# An antibody against an ArsR family regulator

The starting design is an antibody Fv, made of heavy and light variable domains, that sits across a helix and the neighbouring strands of an ArsR family DNA-binding transcriptional regulator from Actinomycetes. All structures and binding outcomes here are computed predictions, with no experiment behind them.

Target: MSVDAVLGALADPTRRELLDVLAELGQASATTLGARLPVTRQAVMKHLLVLEQAGLVSSWRAGRQVLYQVESGPLEGASRYLSGLASSWDRRLAMLKRVAEQ

Starting design: VH: EVQLVESGGGLVQPGRSLTLSCGASGFTFSSYNMHWVRQAPGKGLEWVSGIIAIIDYIGYADSVKGRFIISRDNAKNSLYLHMRSLTAEDTALYYCAKVLRDGDDFDSYFDYWGQGTLVTVSS VL: QSVLTQPPSVSAAPGQKVAISCSGSTSYLEKNSASWYQQFPGTAPKLLLYDNNKRPSGIPDRFSGSKSGTSATLGITGLQTGDEAVYFCSTYDLKTLSALFGGGTKLTVL

Here is the predicted structure of the unmutated complex.
């Protein structure tokens, strides 16, 4: 799963709030999430589509409803990417400092 | 009572464009997801494109993406498929299909189909 | 190349029963329900079953369905010569919002 897709999906504060609520519930429908969020059910459905296409939620049919659940794998991948980037910057800055102190 | 009538098919040369229409009656057109499904002669069913009404989402099969444009006019109860850069592989009977509504989900169970309009792409 | 795999044909005698299978990857039938369409030559497809096992109005109860894991099954009992048709399974991909069809199974009633 693309880190760009994950970071893009997480850039929206409503999508982050939606993920937090969904994680608390474990699994939920768009109707249930709409009752917990200050946005319309239609807006919830659009956000869920973006999140699923980024791999941050998965969905399945349970009777007449579609239920959603958070997926931590792509989030863990993005976390490793960002940690690696930060470590790379620290190493470069440390090297520049050593050169300058010479 | 639900009725879907496709039109606009015909014989066209490769590289040309064609617009298909689907007239709908007997249901609240604006409330339902609408789709185009095609069937090449002697072959199976292939989904082409659809409109998911509640979120204004439009999807395309990879085989037609960038060449076909789906649209609808709710005032005229009509669904359209504008097809560009046609090839022989687009030769098929094109069906307009209505989705059976099912609560909170993105159902694509097609409960009513038109009779289809034939598009033949040949030199 | 259908993502839903069906046998190309099945046959059985009048009055008997038949099952038509439909299988896919874990991304399809495990995540969403199956539907089934009946198509006679020269006609549009007709919805036969939706939500795995539900019949629209006018479909007799000798048509039944089930789903288990990555596989769905259409069952037909009391076969009639009028049941000769092609049967398509279908599902909806919740991630891409696109419909998927099996390749179809031709039923012959001998």
């Amino acid at each position: 799963m693309s880190v760009d897709a994950v970071l893009g999906a997480l850039a929206d504060p409503t999508r982050r709030e939606l993920l937090d609520v969904l994680a608390e519930l474990g699994q939920a429908s768009a109707t249930t999430l709409g009752a917990r969020l200050p946005v319309t059910r239609q807006a919830v459905m659009k956000h869920l589509l973006v999140l699923e296409q980024a791999g941050l939620v998965s969905s399945w049919r349970a009777g007449r409803q579609v239920l959603y659940q958070v997926e931590s794998g792509p989030l863990e991948g993005a976390s490793r990417y960002l940690s690696g980037l930060a470590s790379s910057w620290d190493r470069r800055l440390a090297m520049l400092k050593r050169v300058a102190e010479q | 009572e639900v009725q879907l009538v496709e039109s606009g098919g015909g014989l066209v040369q490769p590289g040309r464009s064609l617009t298909l229409s689907c007239g709908a009656s007997g249901f609240t057109f604006s409330s339902y997801n609408m789709h185009w499904v095609r069937q090449a002669p002697g072959k199976g069913l292939e989904w082409v494109s659809g409109i998911i009404a509640i979120i204004d989402y439009i999807g395309y099969a990879d085989s037609v993406k960038g060449r076909f444009i789906i649209s609808r006019d709710n005032a005229k109860n009509s669904l359209y498929l504008h097809m560009r850069s046609l090839t022989a592989e687009d030769t098929a009977l094109y069906y307009c299909a209505k989705v059976l509504r099912d609560g909170d989900d993105f159902d694509s169970y097609f409960d009513y189909w038109g009779q289809g309009t034939l598009v033949t792409v040949s030199s | 190349q259908s993502v839903l795999t069906q046998p190309p044909s099945v046959s059985a005698a009048p009055g008997q029963k038949v099952a038509i299978s439909c299988s896919g990857s874990t991304s399809y039938l495990e995540k969403n329900s199956a539907s089934w369409y009946q198509q006679f030559p020269g006609t549009a497809p007709k919805l036969l079953l939706y939500d795995n096992n539900k019949r629209p109005s006018g479909i007799p109860d000798r048509f039944s369905g089930s789903k288990s894991g990555t596989s769905a099954t259409l069952g037909i009992t009391g076969l009639q010569t009028g049941d000769e048709a092609v049967y398509f399974c279908s599902t909806y991909d919740l991630k891409t919002l696109s419909a998927l069809f099996g390749g179809g199974t031709k039923l012959t009633v001998l």

Numbering is sequential along each chain, and binder residues are marked heavy or light. Along the target helix, heavy Ile54, Ile55 and Phe106 gather around Met45, heavy Tyr57 and light Leu97 meet Leu49, and heavy Asp104 pairs with Arg41. On the strands, light Leu94 covers Ser59, Trp60 and Val66, while light Lys31, light Asn32 and heavy Asp107 engage Arg61. Each mutant is compared with the parent, meaning the best design up to that point.

## Light CDR3 and its neighbours

Q: Is light Leu97→Pro predicted to weaken or strengthen association with the target?

A: It weakens it greatly. Leucine rests against target Leu49, whereas the mutant cannot be placed reliably. Proline probably lacks the reach for this hydrophobic contact and may also distort the loop.

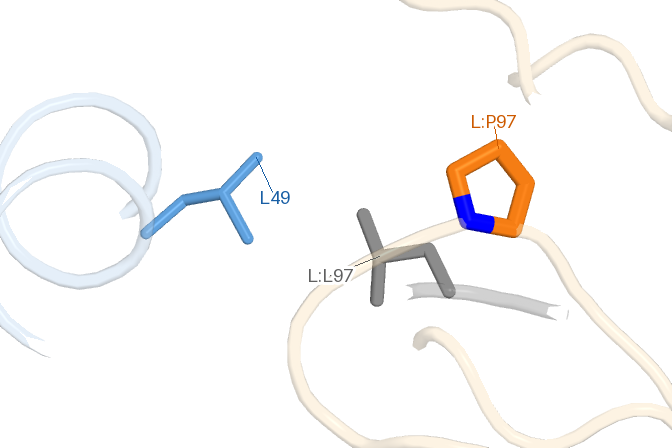
Light Leu97→Pro near target Leu49, with the old side chain gray, the new one orange and target residues blue. Only one of the repeated predictions is pictured each time, with dashes for its possible hydrogen bonds; the discussion ignores those that don't recur across predictions.

Q: Heavy Asp102→Ser with light Leu94→Ser: a predicted gain, loss or wash?

A: A large loss. Heavy Asp102 has no lasting target contact, but light Leu94 lies across Ser59, Trp60 and Val66, and the mutant finds no dependable pose. Trading that leucine for a small polar residue is the likelier cause, although the pairing leaves this open.

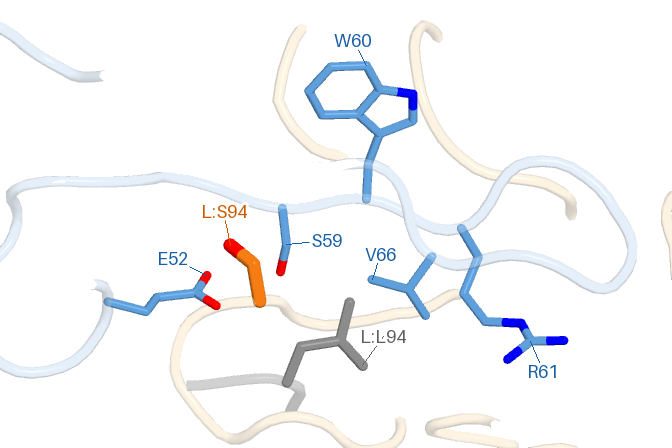
Light Leu94→Ser beside target Ser59, Trp60 and Val66.

Q: Is heavy Ile54→Gly with light Ser33→Tyr likely to gain or lose affinity?

A: It is predicted to lose a great deal, and its placement becomes uncertain. Glycine removes the CDR2 side chain that meets target Gln42 and Met45, while tyrosine adds bulk where serine only grazes Arg61. Either could be responsible.

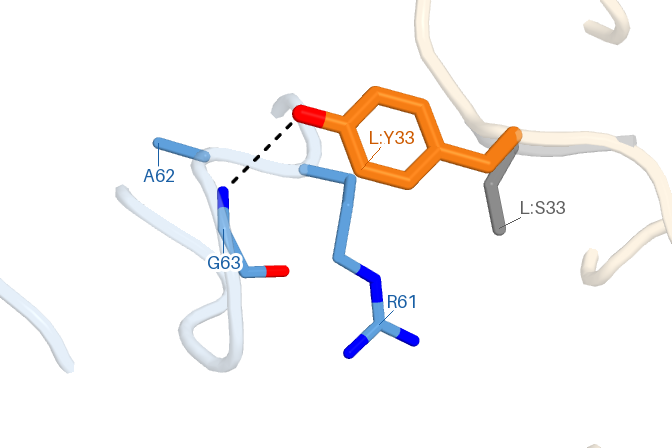
Light Ser33→Tyr beside target Arg61, Ala62 and Gly63.

Q: Is light Lys95→Ala expected to bind worse than the parent?

A: No, better, and it becomes the parent. Alanine keeps the contact with target Glu52 and adds a backbone hydrogen bond to Gln53. Heavy Ile55 shifts from Lys46 to Gln42, heavy Ile54 leaves Met45, and heavy Phe106 gains a backbone hydrogen bond to Arg61. The benefit may come from this general resettling.

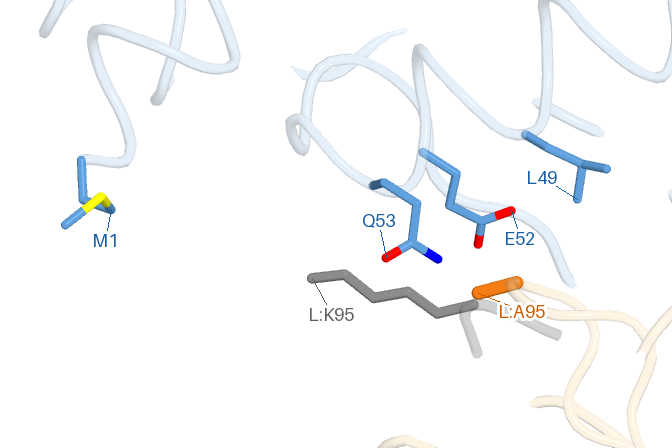
Light Lys95→Ala near target Glu52 and Gln53.

## Heavy CDR3 and the light loops around the strands

Q: Is heavy Asp104→Trp a help, a hindrance or neither for predicted binding?

A: A severe hindrance. In this parent, the aspartate only brushes target Arg61 and Arg64, yet the mutant has no trustworthy pose. Such faint contacts do not explain the loss, though the large ring may not fit this arrangement of the loop.

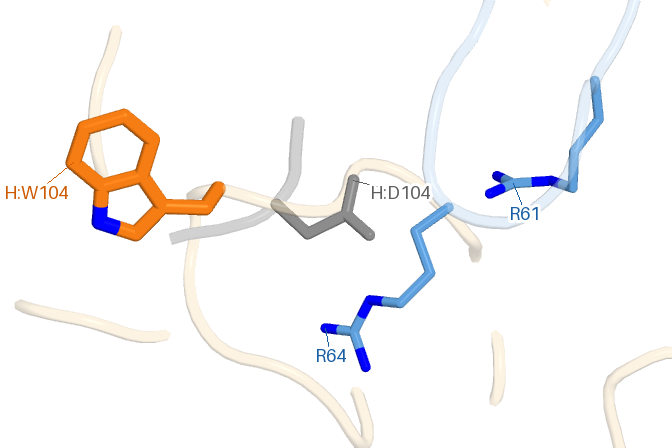
Heavy Asp104→Trp near target Arg61 and Arg64.

Q: Does heavy Phe106→Tyr weaken or strengthen the modelled association?

A: It weakens it sharply. Phenylalanine nestles against target Met45 and Val66, with its backbone bonded to Arg61, and tyrosine leaves the complex ill-defined. Burying a hydroxyl among nonpolar groups without a partner is costly, which may be the problem here.

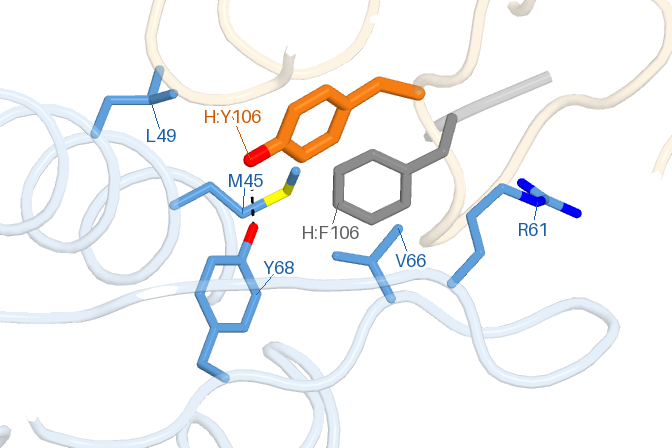
Heavy Phe106→Tyr among target Met45, Arg61 and Val66.

Q: A quick check on light Asn32→Trp with light Leu97→Met: gain, loss or wash?

A: A large predicted loss, with no settled binding position. Tryptophan displaces the small amide that hydrogen-bonds to target Arg61, and flexible methionine replaces the leucine against Leu49. The two effects cannot be separated.

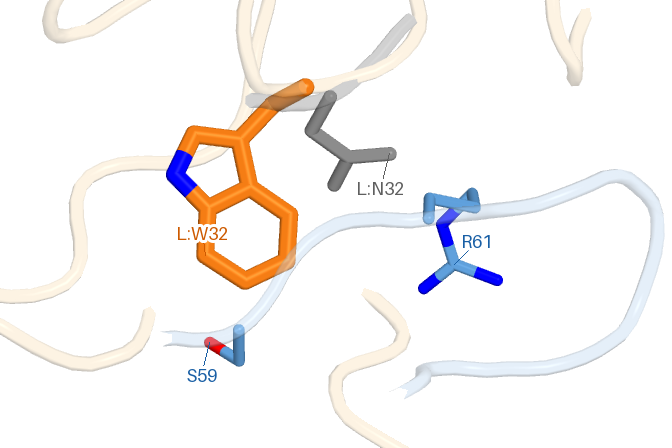
Light Asn32→Trp near target Ser59 and Arg61.

Q: How is light Leu94→Ile likely to affect affinity?

A: Predicted affinity falls steeply. Leucine's fit against target Ser59, Trp60 and Val66 gives way to an uncertain pose. Isoleucine is similarly hydrophobic but branches closer to the backbone, so shape appears to matter here.

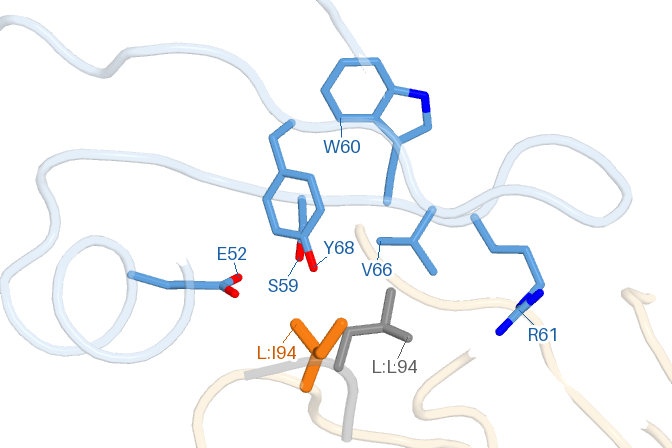
Light Leu94→Ile beside target Ser59, Trp60 and Val66.

Q: Is heavy Asp107→Glu worse than the parent in predicted binding?

A: Yes, far worse. The aspartate now makes only glancing contact with target Arg61, and glutamate keeps its charge, yet no reliable complex emerges. The contacts leave this unexplained; the extra length may disturb the loop.

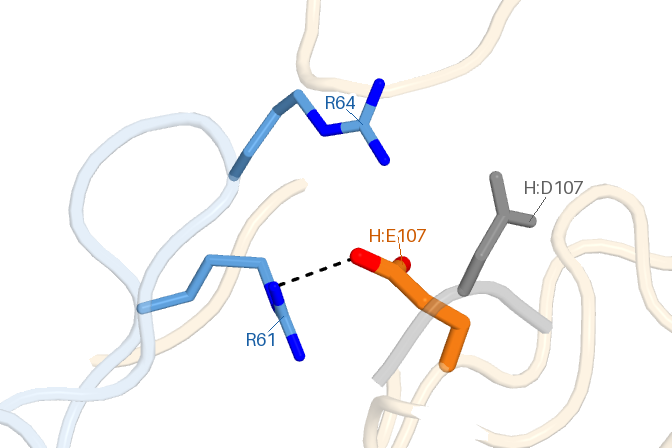
Heavy Asp107→Glu near target Arg61 and Arg64.

## Light CDR1 and CDR3

Q: What is the computed verdict on light Ser33→His with light Ala95→Lys: help, hindrance or neither?

A: A help, and both are carried forward. Where serine grazed target Arg61, histidine leans on it and hydrogen-bonds to the Gly63 backbone. Lysine keeps the Glu52 contact but loses the backbone bond to Gln53. Heavy Asp104 forms a salt bridge with Arg41, heavy Asp105 switches from Arg41 to Arg64, and heavy Ile55 returns to Lys46. This mutant differs from the start only by light His33, which suggests that the histidine is useful.

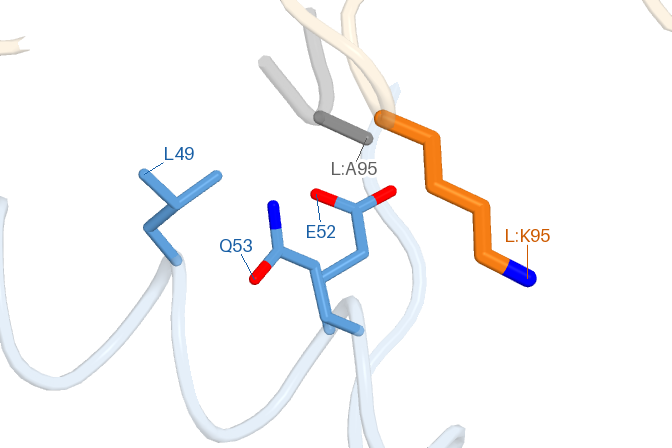
Light Ala95→Lys near target Glu52 and Gln53.

Q: Should light His33→Tyr weaken or strengthen association?

A: It is predicted to weaken it greatly. Tyrosine preserves both the contact with target Arg61 and the bond to the Gly63 backbone, and even presses against Gly63. The contacts do not account for the drop, but this replacement may also have burdened the earlier mutant containing light Tyr33.

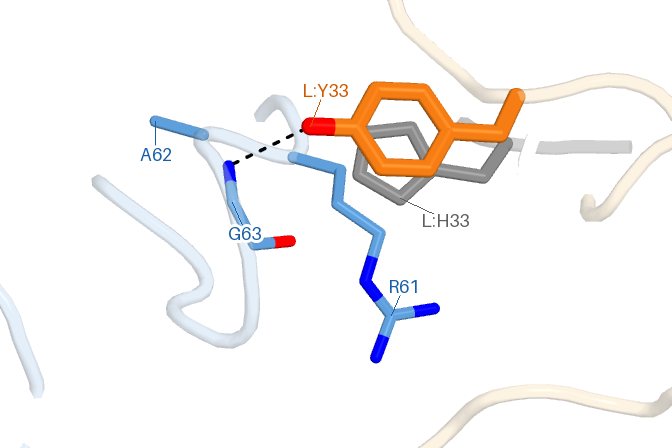
Light His33→Tyr beside target Arg61, Ala62 and Gly63.

Q: Is light Asn32→Tyr a modelled gain, loss or wash?

A: A large loss. Asparagine lies against target Arg61 and hydrogen-bonds to it, while the mutant has no convincing placement. Together with the earlier tryptophan, this suggests a site suited to a compact polar group and too tight for a large ring.

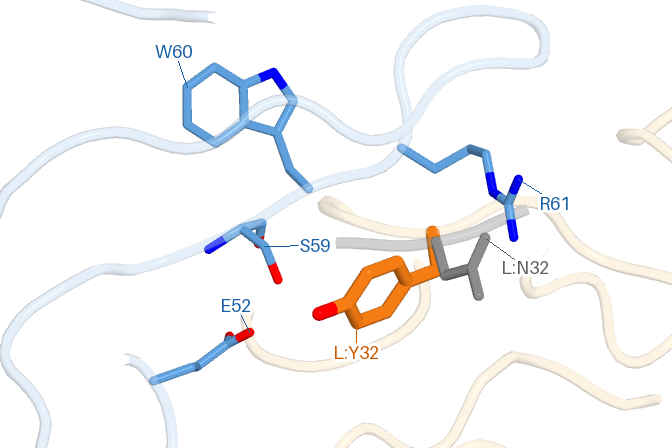
Light Asn32→Tyr near target Trp60 and Arg61.

Q: Is light Leu97→Val likely to gain or lose affinity?

A: It is predicted to lose affinity. The shorter valine scarcely reaches target Leu49, and new contacts from heavy Ile55 to Gln42 and light Leu94 to Ser59 do not compensate. Leucine's length and shape seem to suit this spot.

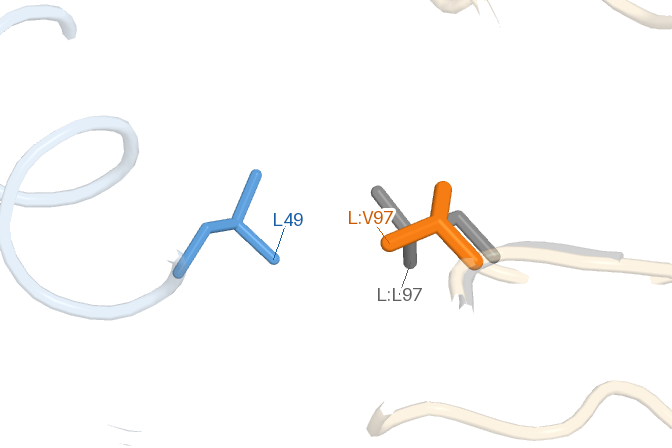
Light Leu97→Val facing target Leu49.

## Around Arg41, Arg64 and the strand edge

Q: Does heavy Asp105→Ser bind worse than the parent in the prediction?

A: Yes, much worse. Aspartate forms a salt bridge with target Arg64, and with neutral serine the pose becomes doubtful. A negative charge here probably helps position the loop among the target's arginines.

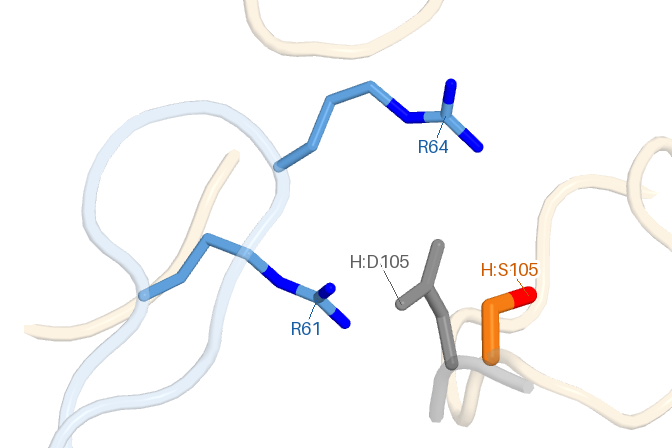
Heavy Asp105→Ser near target Arg61 and Arg64.

Q: Is light Lys31→Thr expected to help, hinder or do neither?

A: It hinders. The backbone-to-backbone hydrogen bond with target Arg61 survives, and threonine adds contact with Trp60. Heavy Asp105, however, trades Arg64 for Arg41. That shift may contribute, but the contacts offer no clear cause.

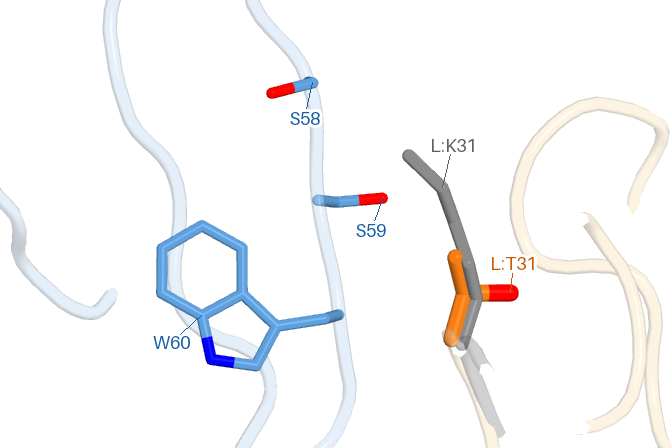
Light Lys31→Thr beside target Ser58, Ser59 and Trp60.

Q: In the present parent, does heavy Asp104→Trp weaken or strengthen the predicted association?

A: It strengthens it and is kept. The salt bridge to target Arg41 goes, but the broad ring spreads over Arg41, Gln42 and Met45. Heavy Tyr57 and the backbone of light Lys95 also gain hydrogen bonds to Gln53. The same replacement fared badly before light His33 and Lys95 were in place together, so its value seems to depend on how the rest of the antibody sits.

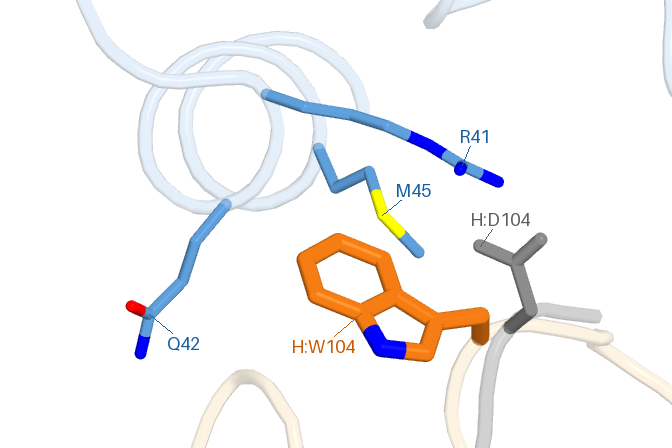
Heavy Asp104→Trp beside target Arg41, Gln42 and Met45.

Q: And heavy Phe106→Trp: gain, loss or wash?

A: A predicted wash, so phenylalanine stays. Both rings touch target Met45 and keep the backbone bond to Arg61. Since a larger ring is tolerated, tyrosine's earlier trouble more plausibly reflects its hydroxyl than its size, although the parents differ.

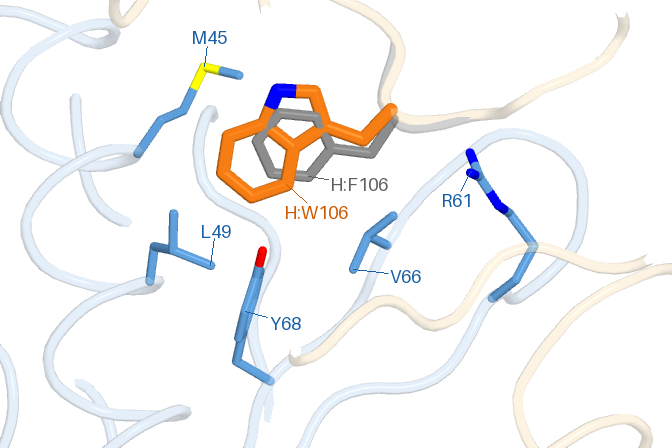
Heavy Phe106→Trp among target Met45, Arg61 and Val66.

Q: Is heavy Gly103→Asp with light Tyr92→Leu likely to gain or lose affinity?

A: It is predicted to gain, and both replacements are kept. Glycine hardly reached target Met45, whereas aspartate forms a salt bridge with Arg64. Heavy Arg101 no longer sits near that like charge, and heavy Trp104 picks up Gly63 and Arg64. Light position 92 makes no sustained target contact with either side chain. Better charge pairing is a plausible explanation, but neither replacement is tested alone.

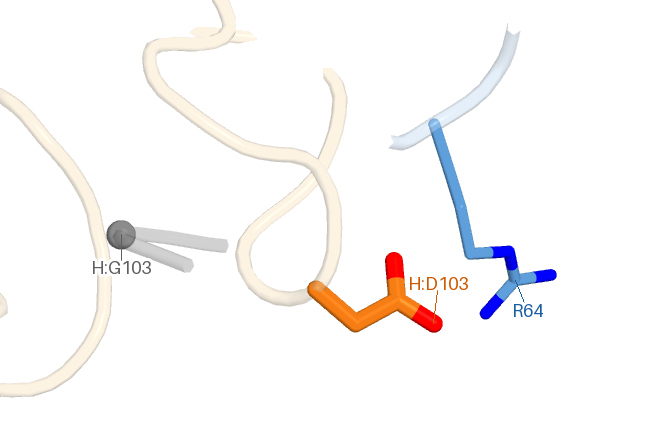
Heavy Gly103→Asp beside target Arg64.

## The whole interface

That last mutant is the best overall, with a confidently modelled interface and far better predicted binding than the start. It carries heavy Gly103→Asp, heavy Asp104→Trp, light Ser33→His and light Tyr92→Leu.

Final design: VH: EVQLVESGGGLVQPGRSLTLSCGASGFTFSSYNMHWVRQAPGKGLEWVSGIIAIIDYIGYADSVKGRFIISRDNAKNSLYLHMRSLTAEDTALYYCAKVLRDDWDFDSYFDYWGQGTLVTVSS VL: QSVLTQPPSVSAAPGQKVAISCSGSTSYLEKNHASWYQQFPGTAPKLLLYDNNKRPSGIPDRFSGSKSGTSATLGITGLQTGDEAVYFCSTLDLKTLSALFGGGTKLTVL

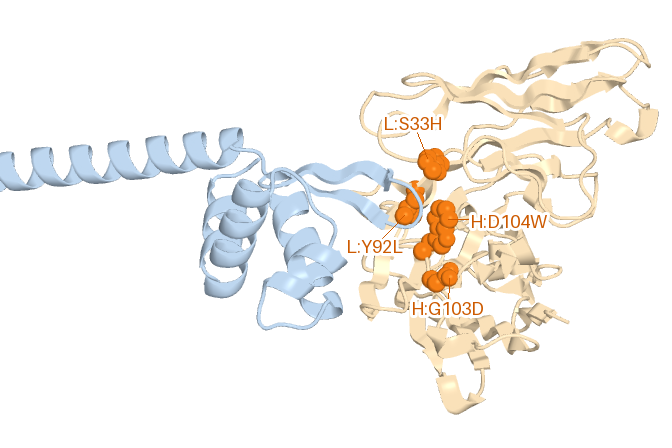
The final complex, with the target pale blue, the binder pale orange and side chains that differ from the start as orange spheres.

Q: What does this target want from a binder?

A: The predictions favor closely fitted hydrophobic side chains along the helix and strands. Heavy Ile54 and Ile55 cover Gln42 and Met45, heavy Phe106 bridges Met45 and Val66, and tryptophan serves about as well there. Leucine is preferred at light 97, which joins heavy Tyr57 against Leu49, and at light 94, against Trp60 and Val66.

The target's arginines favor acidic and compact polar partners. In the final model, heavy Asp103 pairs with Arg64 and heavy Asp105 with Arg41, while light Asn32, light His33 and the backbones of light Lys31 and heavy Phe106 hold Arg61. Heavy Trp104 ends up against Gly63 and Arg64, but its benefit depends on the surrounding design. Light 95, next to Glu52 and Gln53, accepts either lysine or alanine.

The predictions argue against shortening or reshaping the two leucines, placing tyrosine at light 32, light 33 or heavy 106, putting threonine at light 31, neutralizing heavy Asp105 and lengthening heavy Asp107. Even chemically conservative replacements can be costly on this surface.